# Designing an antibody Fv against a fungal LYR protein

The target is Complex 1 LYR protein domain-containing protein, from Agaricomycetes.

Target sequence (residues cited without a prefix): MSGRHSGLQREVLSLYRRALRMVNSKPEPARPKFLLYVRHAFRTQATAVSPRNISAIEHILRRGRRQLEMYEDSKVRDCWVSKEMLQWGVHNPGRRNKHQPPAEIPS

Starting Fv (heavy chain H: and light chain L:, each numbered sequentially): VH: EVQLVESGGGLVQPGGSLRLSCAASGFTYSSVEIHWVRQAPGKGLEWVARIFLITGIKRYADSVKGRFTISADTSKNTAYLQMNSLRAEDTAVYYCSRYILPLFSPIVVWGQGTLVTVSS VL: DIQMTQSPSSLSASVGDRVTITCRASQDINYDLAWYQQKPGKAPKLLIYSAYILYSGVPSRFSGSRSGTDFTLTISSLQPEDFATYYCQQDYGPQWTFGQGTKVEIK

Here is the predicted structure of the unmutated complex.
Amino acid sequence: MSGRHSGLQREVLSLYRRALRMVNSKPEPARPKFLLYVRHAFRTQATAVSPRNISAIEHILRRGRRQLEMYEDSKVRDCWVSKEMLQWGVHNPGRRNKHQPPAEIPS
Amino acid sequence: EVQLVESGGGLVQPGGSLRLSCAASGFTYSSVEIHWVRQAPGKGLEWVARIFLITGIKRYADSVKGRFTISADTSKNTAYLQMNSLRAEDTAVYYCSRYILPLFSPIVVWGQGTLVTVSS
Amino acid sequence: DIQMTQSPSSLSASVGDRVTITCRASQDINYDLAWYQQKPGKAPKLLIYSAYILYSGVPSRFSGSRSGTDFTLTISSLQPEDFATYYCQQDYGPQWTFGQGTKVEIK
Repeated sequence: MSGRHSGLQREVLSLYRRALRMVNSKPEPARPKFLLYVRHAFRTQATAVSPRNISAIEHILRRGRRQLEMYEDSKVRDCWVSKEMLQWGVHNPGRRNKHQPPAEIPS
Repeated sequence: EVQLVESGGGLVQPGGSLRLSCAASGFTYSSVEIHWVRQAPGKGLEWVARIFLITGIKRYADSVKGRFTISADTSKNTAYLQMNSLRAEDTAVYYCSRYILPLFSPIVVWGQGTLVTVSS
Repeated sequence: DIQMTQSPSSLSASVGDRVTITCRASQDINYDLAWYQQKPGKAPKLLIYSAYILYSGVPSRFSGSRSGTDFTLTISSLQPEDFATYYCQQDYGPQWTFGQGTKVEIK
């Protein structure tokens, strides 16, 4: 098995889990915006970069770690989301958004 | 829906001073970086200054170092460029740009620009 | 200071043409390069960041690539709205630098 690909996949997942912990450290009213940021960042990176482009993945991980460190600072208490990011969220719902409220089974 | 509005431009004599402002509307959050970029009439883009808001670190282009000062008042969502000892070559449209750097994918907002003319 | 040398300074092309603009850095800047589009009287608009990643809302006909210190912006099928001046910009160093610009005119 390729240890380099496996190691990069573990680094991506580790960074994602760390980003979710950052979201949970924020004031509760701001968490939905931070979560949208995180989901948008990881999903758009997955579609923008070939999984076989090791150098680009390594660059993105290094850049992502530095950016996450800035957001982990307790002075950063809120964020802004663009209209485009909001639209992306509508078209790319997370698990909370994939299931509609329980609906009556048609009778 | 987030907008940046530059102001404070105008006509000034060489050796004079101006203070540019860049006000953000429609949100409250910490920007990571604020930049000033200028463009002389008919010319290309020239980066002028940056401030890293979390650390307060400032950087300047060599052409303005010692004469210009970038600052920010986060309570007012406003950045400033204090321009002293102005010269004819400082004549330009000055743009303010804010960088919000979420993971991997920057969000970049630019203002409309404000014109500074340095002329006798 | 990191110098960014952009070529050509101008070009003319027809709607539907493939257009290529190049930018050379005076030193290694990794993938820390952005491409901007600017129309007369307007603020610059970010197209590409990290050398090859499309900014949100930018049409997929735009793409970026890197070979060492040489960077390329490609418009795969030129559209009338692509008439503009294009700038590369490095964000590797503490001081940003822009290339001198490439004016794209539609024949």

All structures and binding effects described here are predictions, not measurements.

## CDR-H3 and the light-chain framework

Q: Does H:L101→E weaken or strengthen association with the target?

A: It is predicted to weaken it, so the starting design remains the reference, the best design so far. The leucine rests against Q67 and M70. The glutamate mutant cannot be placed reliably, leaving its contacts unknown.

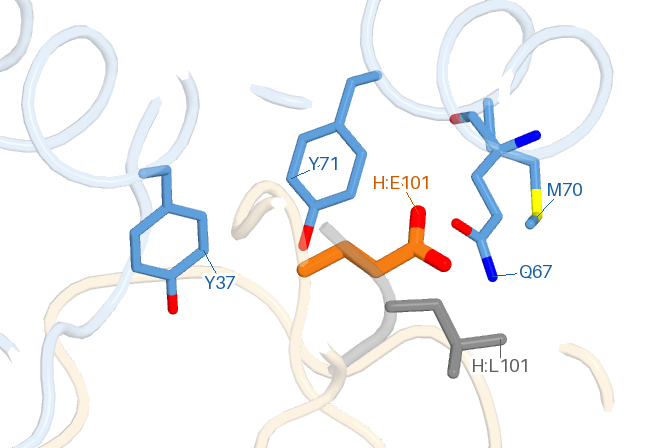
H:L101→E, with the old side chain gray, the new one orange, and target Y37, Q67, M70 and Y71 blue. Here and below, any dashes link polar atoms that lie close in one sampled model; the text follows the consensus of the predictions, so the two can differ.

Q: If H:I107→R were made, would binding suffer?

A: Yes, predicted binding suffers. The isoleucine lies against Y37, W80 and M85. No dependable model shows the arginine, but its charge probably suits this hydrophobic patch poorly.

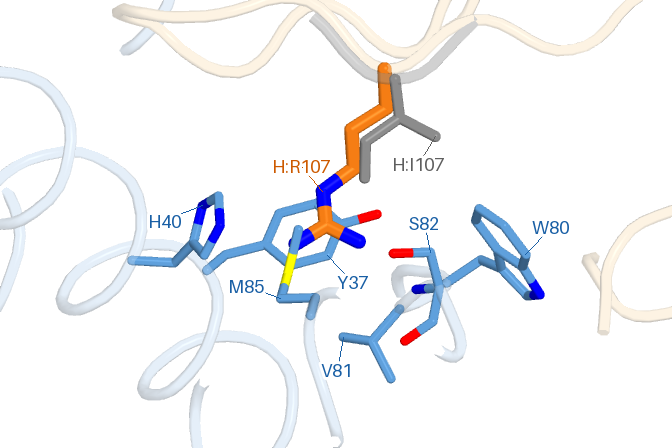
H:I107→R near target Y37, W80 and M85.

Q: Would H:L103→E, H:S105→G, H:V109→I and L:N30→G together strengthen the grip?

A: No, the modelled grip weakens. H:L103 contacts F42 and L68, while the other three residues only graze the target. Putting a charge beside these nonpolar partners is a plausible cost, but the mutant's placement is uncertain and no replacement is isolated.

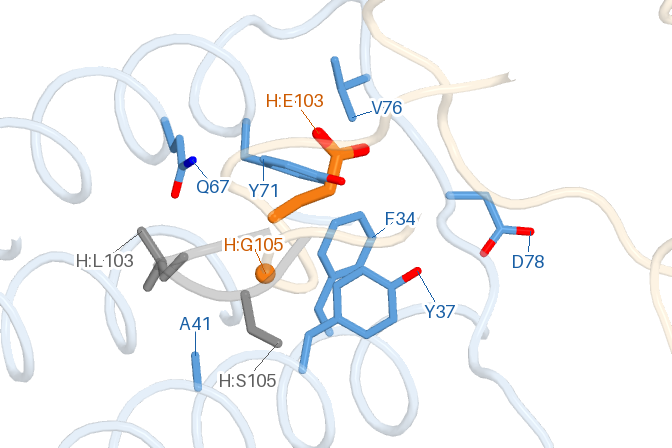
H:L103→E and H:S105→G with target Y37, A41, Q67 and Y71.

Q: How does L:Y49→L compare with the reference in affinity?

A: It is predicted to fall short. This framework tyrosine hydrogen-bonds to Q45. A leucine side chain cannot, which may explain the loss, although the mutant's geometry is unresolved.

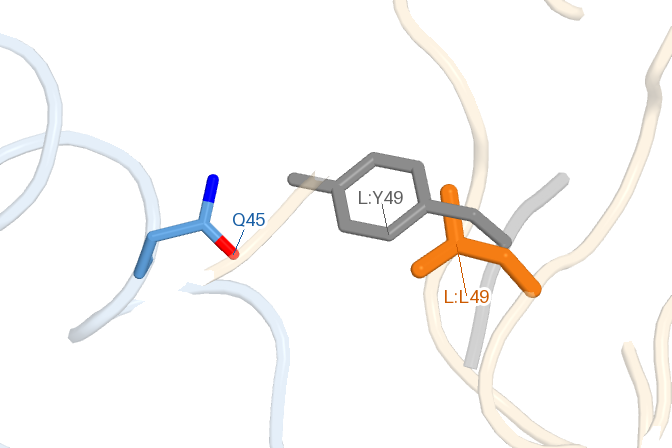
L:Y49→L beside target Q45.

Q: Does H:F104→Q leave the target bound more firmly?

A: No, less firmly by prediction. The phenylalanine sits in a pocket lined by L15, A41, F42, Q45, I60 and G64, and its backbone hydrogen-bonds to Q67. The mutant yields no trustworthy complex; smaller, polar glutamine presumably fills that pocket poorly.

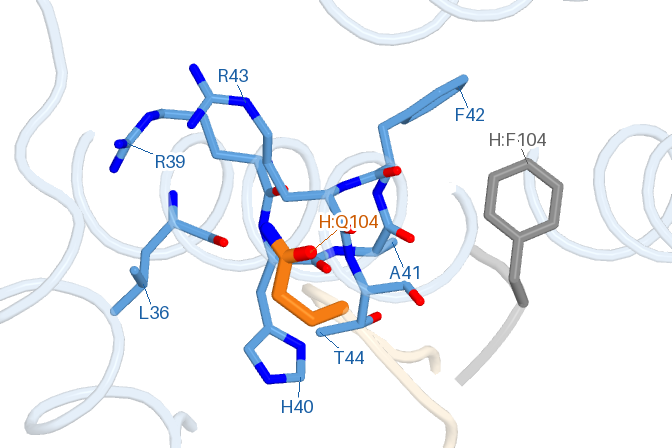
H:F104→Q with target H40, A41 and F42.

## The loops facing Q67, V76 and V49

Q: Do H:S30→I, H:S31→P, H:L101→E and L:Y52→L together weaken or strengthen association?

A: They strengthen predicted association, and this mutant becomes the reference. H:P31 meets Y71 and V76, where serine had no steady contact, while H:I30 only brushes D78. H:E101 keeps the M70 contact and hydrogen-bonds to Q67. L:L52 retains V49 but gives up A56. Elsewhere, new hydrogen bonds join H:Y99 to R63, L:N30 to H59 and L:Y31 to S55.

H:L101→E alone is unfavorable, so its companions either outweigh it or change its surroundings. None can be credited individually.

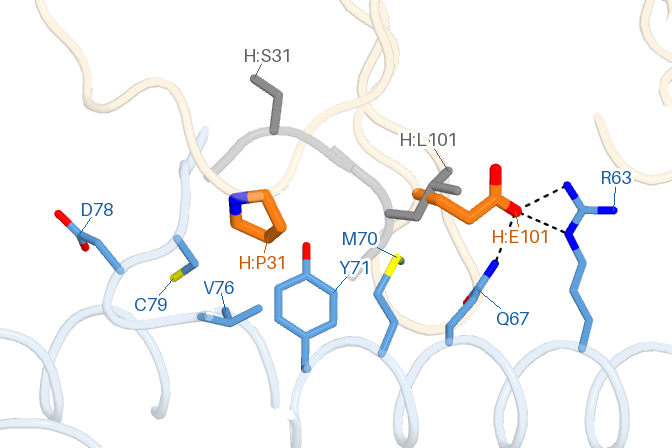
H:L101→E and H:S31→P with target Q67, M70, Y71 and V76.

Q: If H:E101→I, H:P102→L, H:L103→Q and L:S56→H were made, would binding suffer?

A: Yes, it is expected to suffer. H:I101 gains a backbone hydrogen bond to Y71 but loses glutamate's bond to Q67, and the bond from H:Y99 to R63 disappears. Position 102 switches its backbone bond from Q67 to Y37, and L:H56 settles against E84. Polar H:Q103 lies among Y37, A41, F42 and L68. That mismatch and the lost bonds may both contribute.

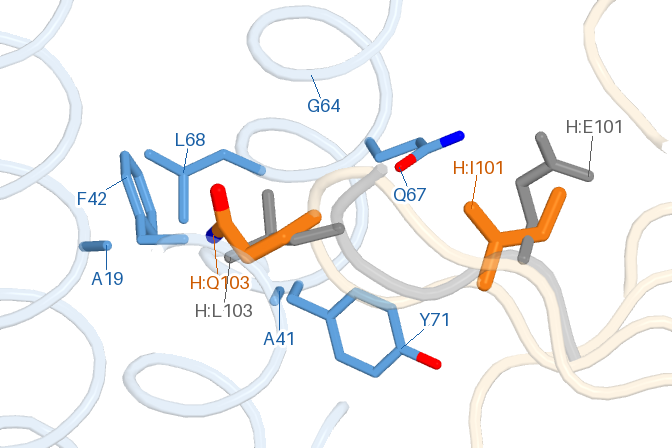
H:L103→Q and H:E101→I with target F42, Q67, L68 and Y71.

Q: Would H:I100→G, H:E101→D, H:S105→H and L:S56→A tighten the grip?

A: No, the computed grip is far weaker, and no reliable arrangement emerges. Glycine removes the side chain resting on W80, and aspartate may be too short to reach Q67. H:S105 and L:S56 only skim Q45 and E84, respectively, but their replacements could also matter.

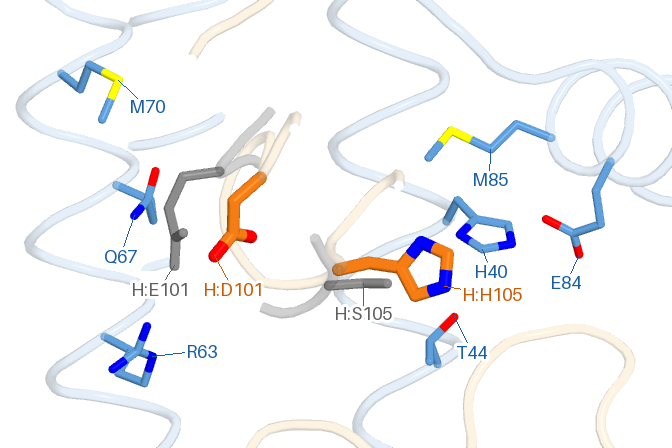
H:E101→D and H:S105→H with target H40, T44, Q67 and M70.

Q: How does the affinity of L:L52→F compare with the reference?

A: Its predicted affinity is lower. Leucine contacts V49, whereas the mutant's fit is uncertain. Both side chains are hydrophobic, so the rigid ring may simply be the less suitable shape.

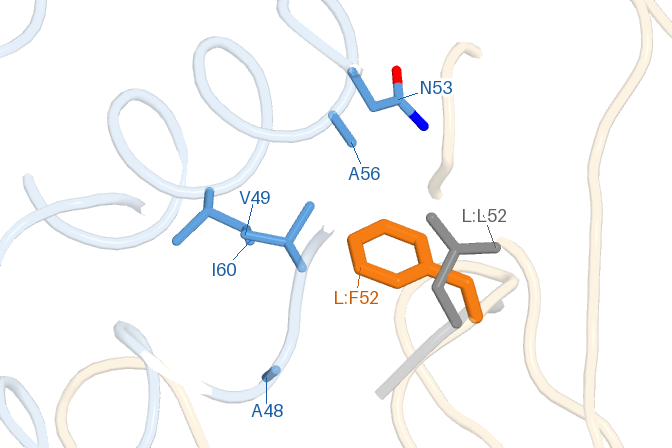
L:L52→F with target V49, A56 and I60.

## Around the helix bearing H59, I60 and R63

Q: Do H:Y99→F, H:F104→H, L:N30→G and L:D32→Y leave the target held more firmly?

A: No, far less firmly by prediction. They remove the groups that hydrogen-bond H:Y99 to R63 and L:N30 to H59, along with the L:D32 carboxylate, which bonds to H59 and forms a salt bridge with R63. The pocket-filling ring at H:104 also becomes smaller and more polar. With no dependable structure and simultaneous changes, the loss cannot be apportioned.

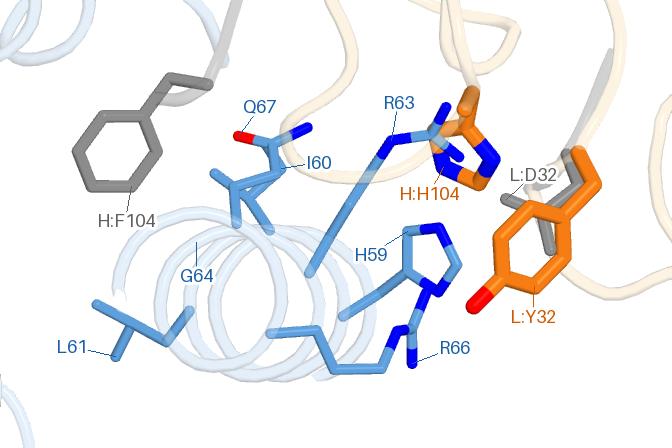
H:F104→H and L:D32→Y with target H59, I60, R63 and Q67.

Q: Does L:I53→E weaken or strengthen association?

A: It greatly weakens predicted association. Isoleucine nestles against A48, V49 and I60. The glutamate's position is unclear, but those nonpolar side chains likely offer nothing to compensate for stripping water from its charge.

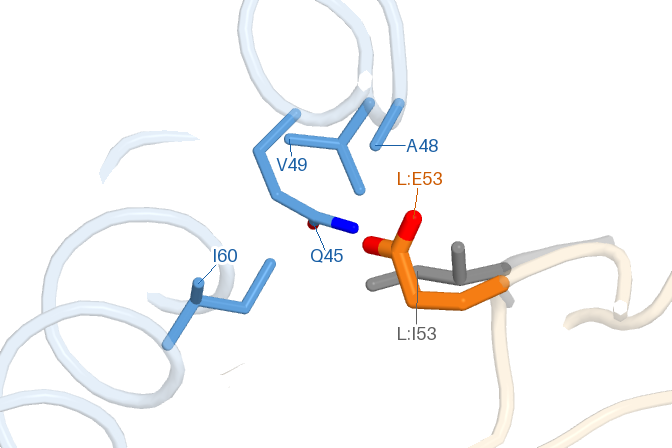
L:I53→E with target Q45, A48, V49 and I60.

Q: If H:P106→V were made, would binding suffer?

A: No, predicted binding improves, and this mutant becomes the reference. Proline has no steady target contact and valine only grazes R63, so contacts do not explain the gain. Releasing proline's backbone constraint may help the loop settle.

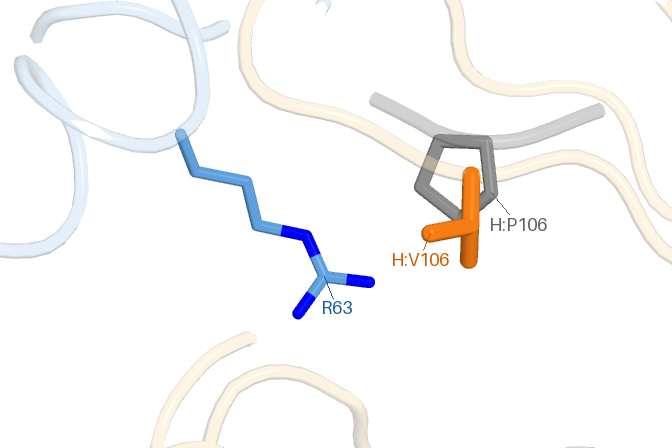
H:P106→V beside target R63.

Q: Would H:I30→S, H:P31→S, H:E101→L and H:I107→T strengthen the grip?

A: No, the modelled grip weakens. In the current reference, H:I30 lies against D78, C79 and W80, while H:E101 forms salt bridges with R63 and R66 and hydrogen-bonds to Q67. In the mutant, H:S30 hardly reaches D78, H:S31 keeps Y71 but loses V76, and H:T107 only brushes W80. H:L101 trades glutamate's interactions for contact with M70 and a backbone bond to Y71.

Hydrogen bonds from H:Y99 to R63 and from the H:L103 backbone to Y37 also vanish. Reduced packing and lost charge pairing probably share responsibility.

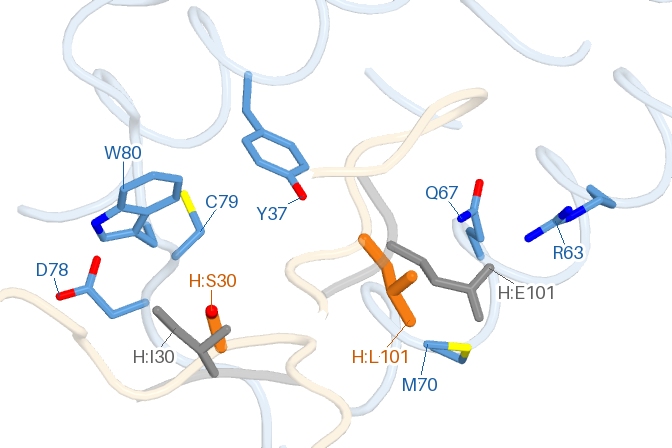
H:E101→L and H:I30→S with target R63, Q67, M70, D78 and W80.

Q: How does H:Y99→R compare with the reference in affinity?

A: It is predicted to outperform the reference, and takes its place. The contacts do not explain why. A hydrogen bond to R63 gives way to a positive charge near that same arginine. L:D32 also loses its salt bridge to R63, and H:L103 loses its A41 contact and backbone bond to Y37.

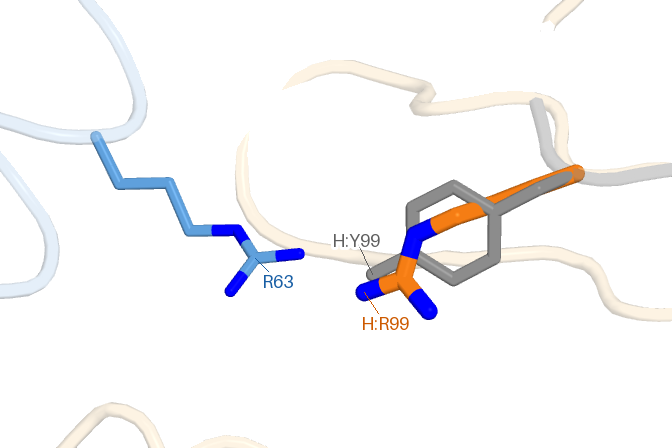
H:Y99→R beside target R63.

Q: Does H:V106→W leave the target bound more firmly?

A: No, predicted binding is far weaker, so valine stays. Both side chains merely skim R63, and the mutant even restores the L:D32 salt bridge to R63 and the H:L103 contact with A41. Contacts therefore do not account for the loss; tryptophan's bulk may strain the loop.

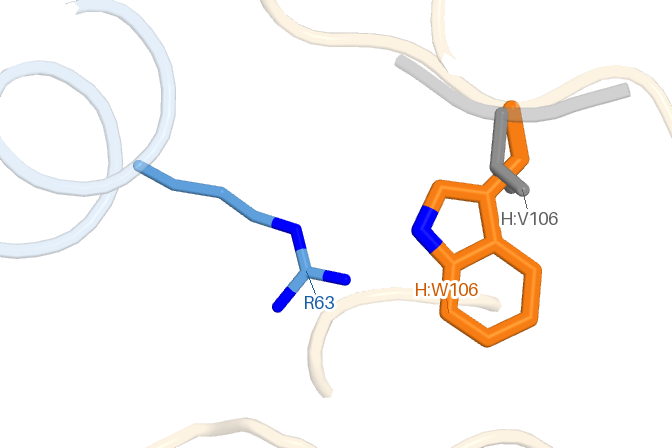
H:V106→W beside target R63.

## The whole interface

The best design is the H:Y99→R mutant, which also carries H:S30→I, H:S31→P, H:L101→E, H:P106→V and L:Y52→L. It is predicted to bind far better than the starting Fv, and its interface is modelled with confidence.

Final sequence: VH: EVQLVESGGGLVQPGGSLRLSCAASGFTYIPVEIHWVRQAPGKGLEWVARIFLITGIKRYADSVKGRFTISADTSKNTAYLQMNSLRAEDTAVYYCSRRIEPLFSVIVVWGQGTLVTVSS VL: DIQMTQSPSSLSASVGDRVTITCRASQDINYDLAWYQQKPGKAPKLLIYSALILYSGVPSRFSGSRSGTDFTLTISSLQPEDFATYYCQQDYGPQWTFGQGTKVEIK

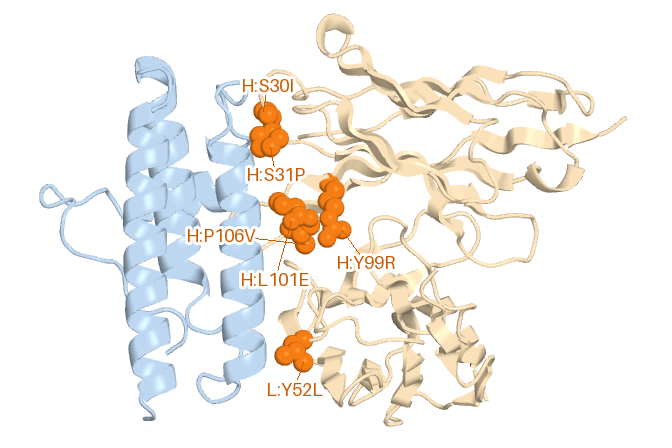
The final complex, with the target pale blue, the binder pale orange and side chains that differ from the start as orange spheres.

The predictions favor hydrophobic anchors: phenylalanine at H:104 in the pocket around F42, leucine at H:103 against L68, and isoleucines at H:100 and H:107 against W80. On the light chain, they favor isoleucine at L:53 against A48, V49 and I60, and leucine over phenylalanine at L:52. Single replacements support the choices at H:104, H:107, L:52 and L:53, while the evidence for H:100 and H:103 comes from combinations.

Around these anchors, the favored design sets H:I30 and H:P31 against the stretch from Y71 to W80 and pairs H:E101 with R63 and Q67, choices supported only as a group. L:Y31 and L:D32 supply hydrogen bonds to S55 and H59. Arginine at H:99 and valine at H:106 are each favored, for reasons their contacts leave open.

The predictions argue against charge at L:53 or H:107, a polar substitute for H:F104, tryptophan at H:106, and, in the starting design, leucine at L:49 or glutamate introduced alone at H:101.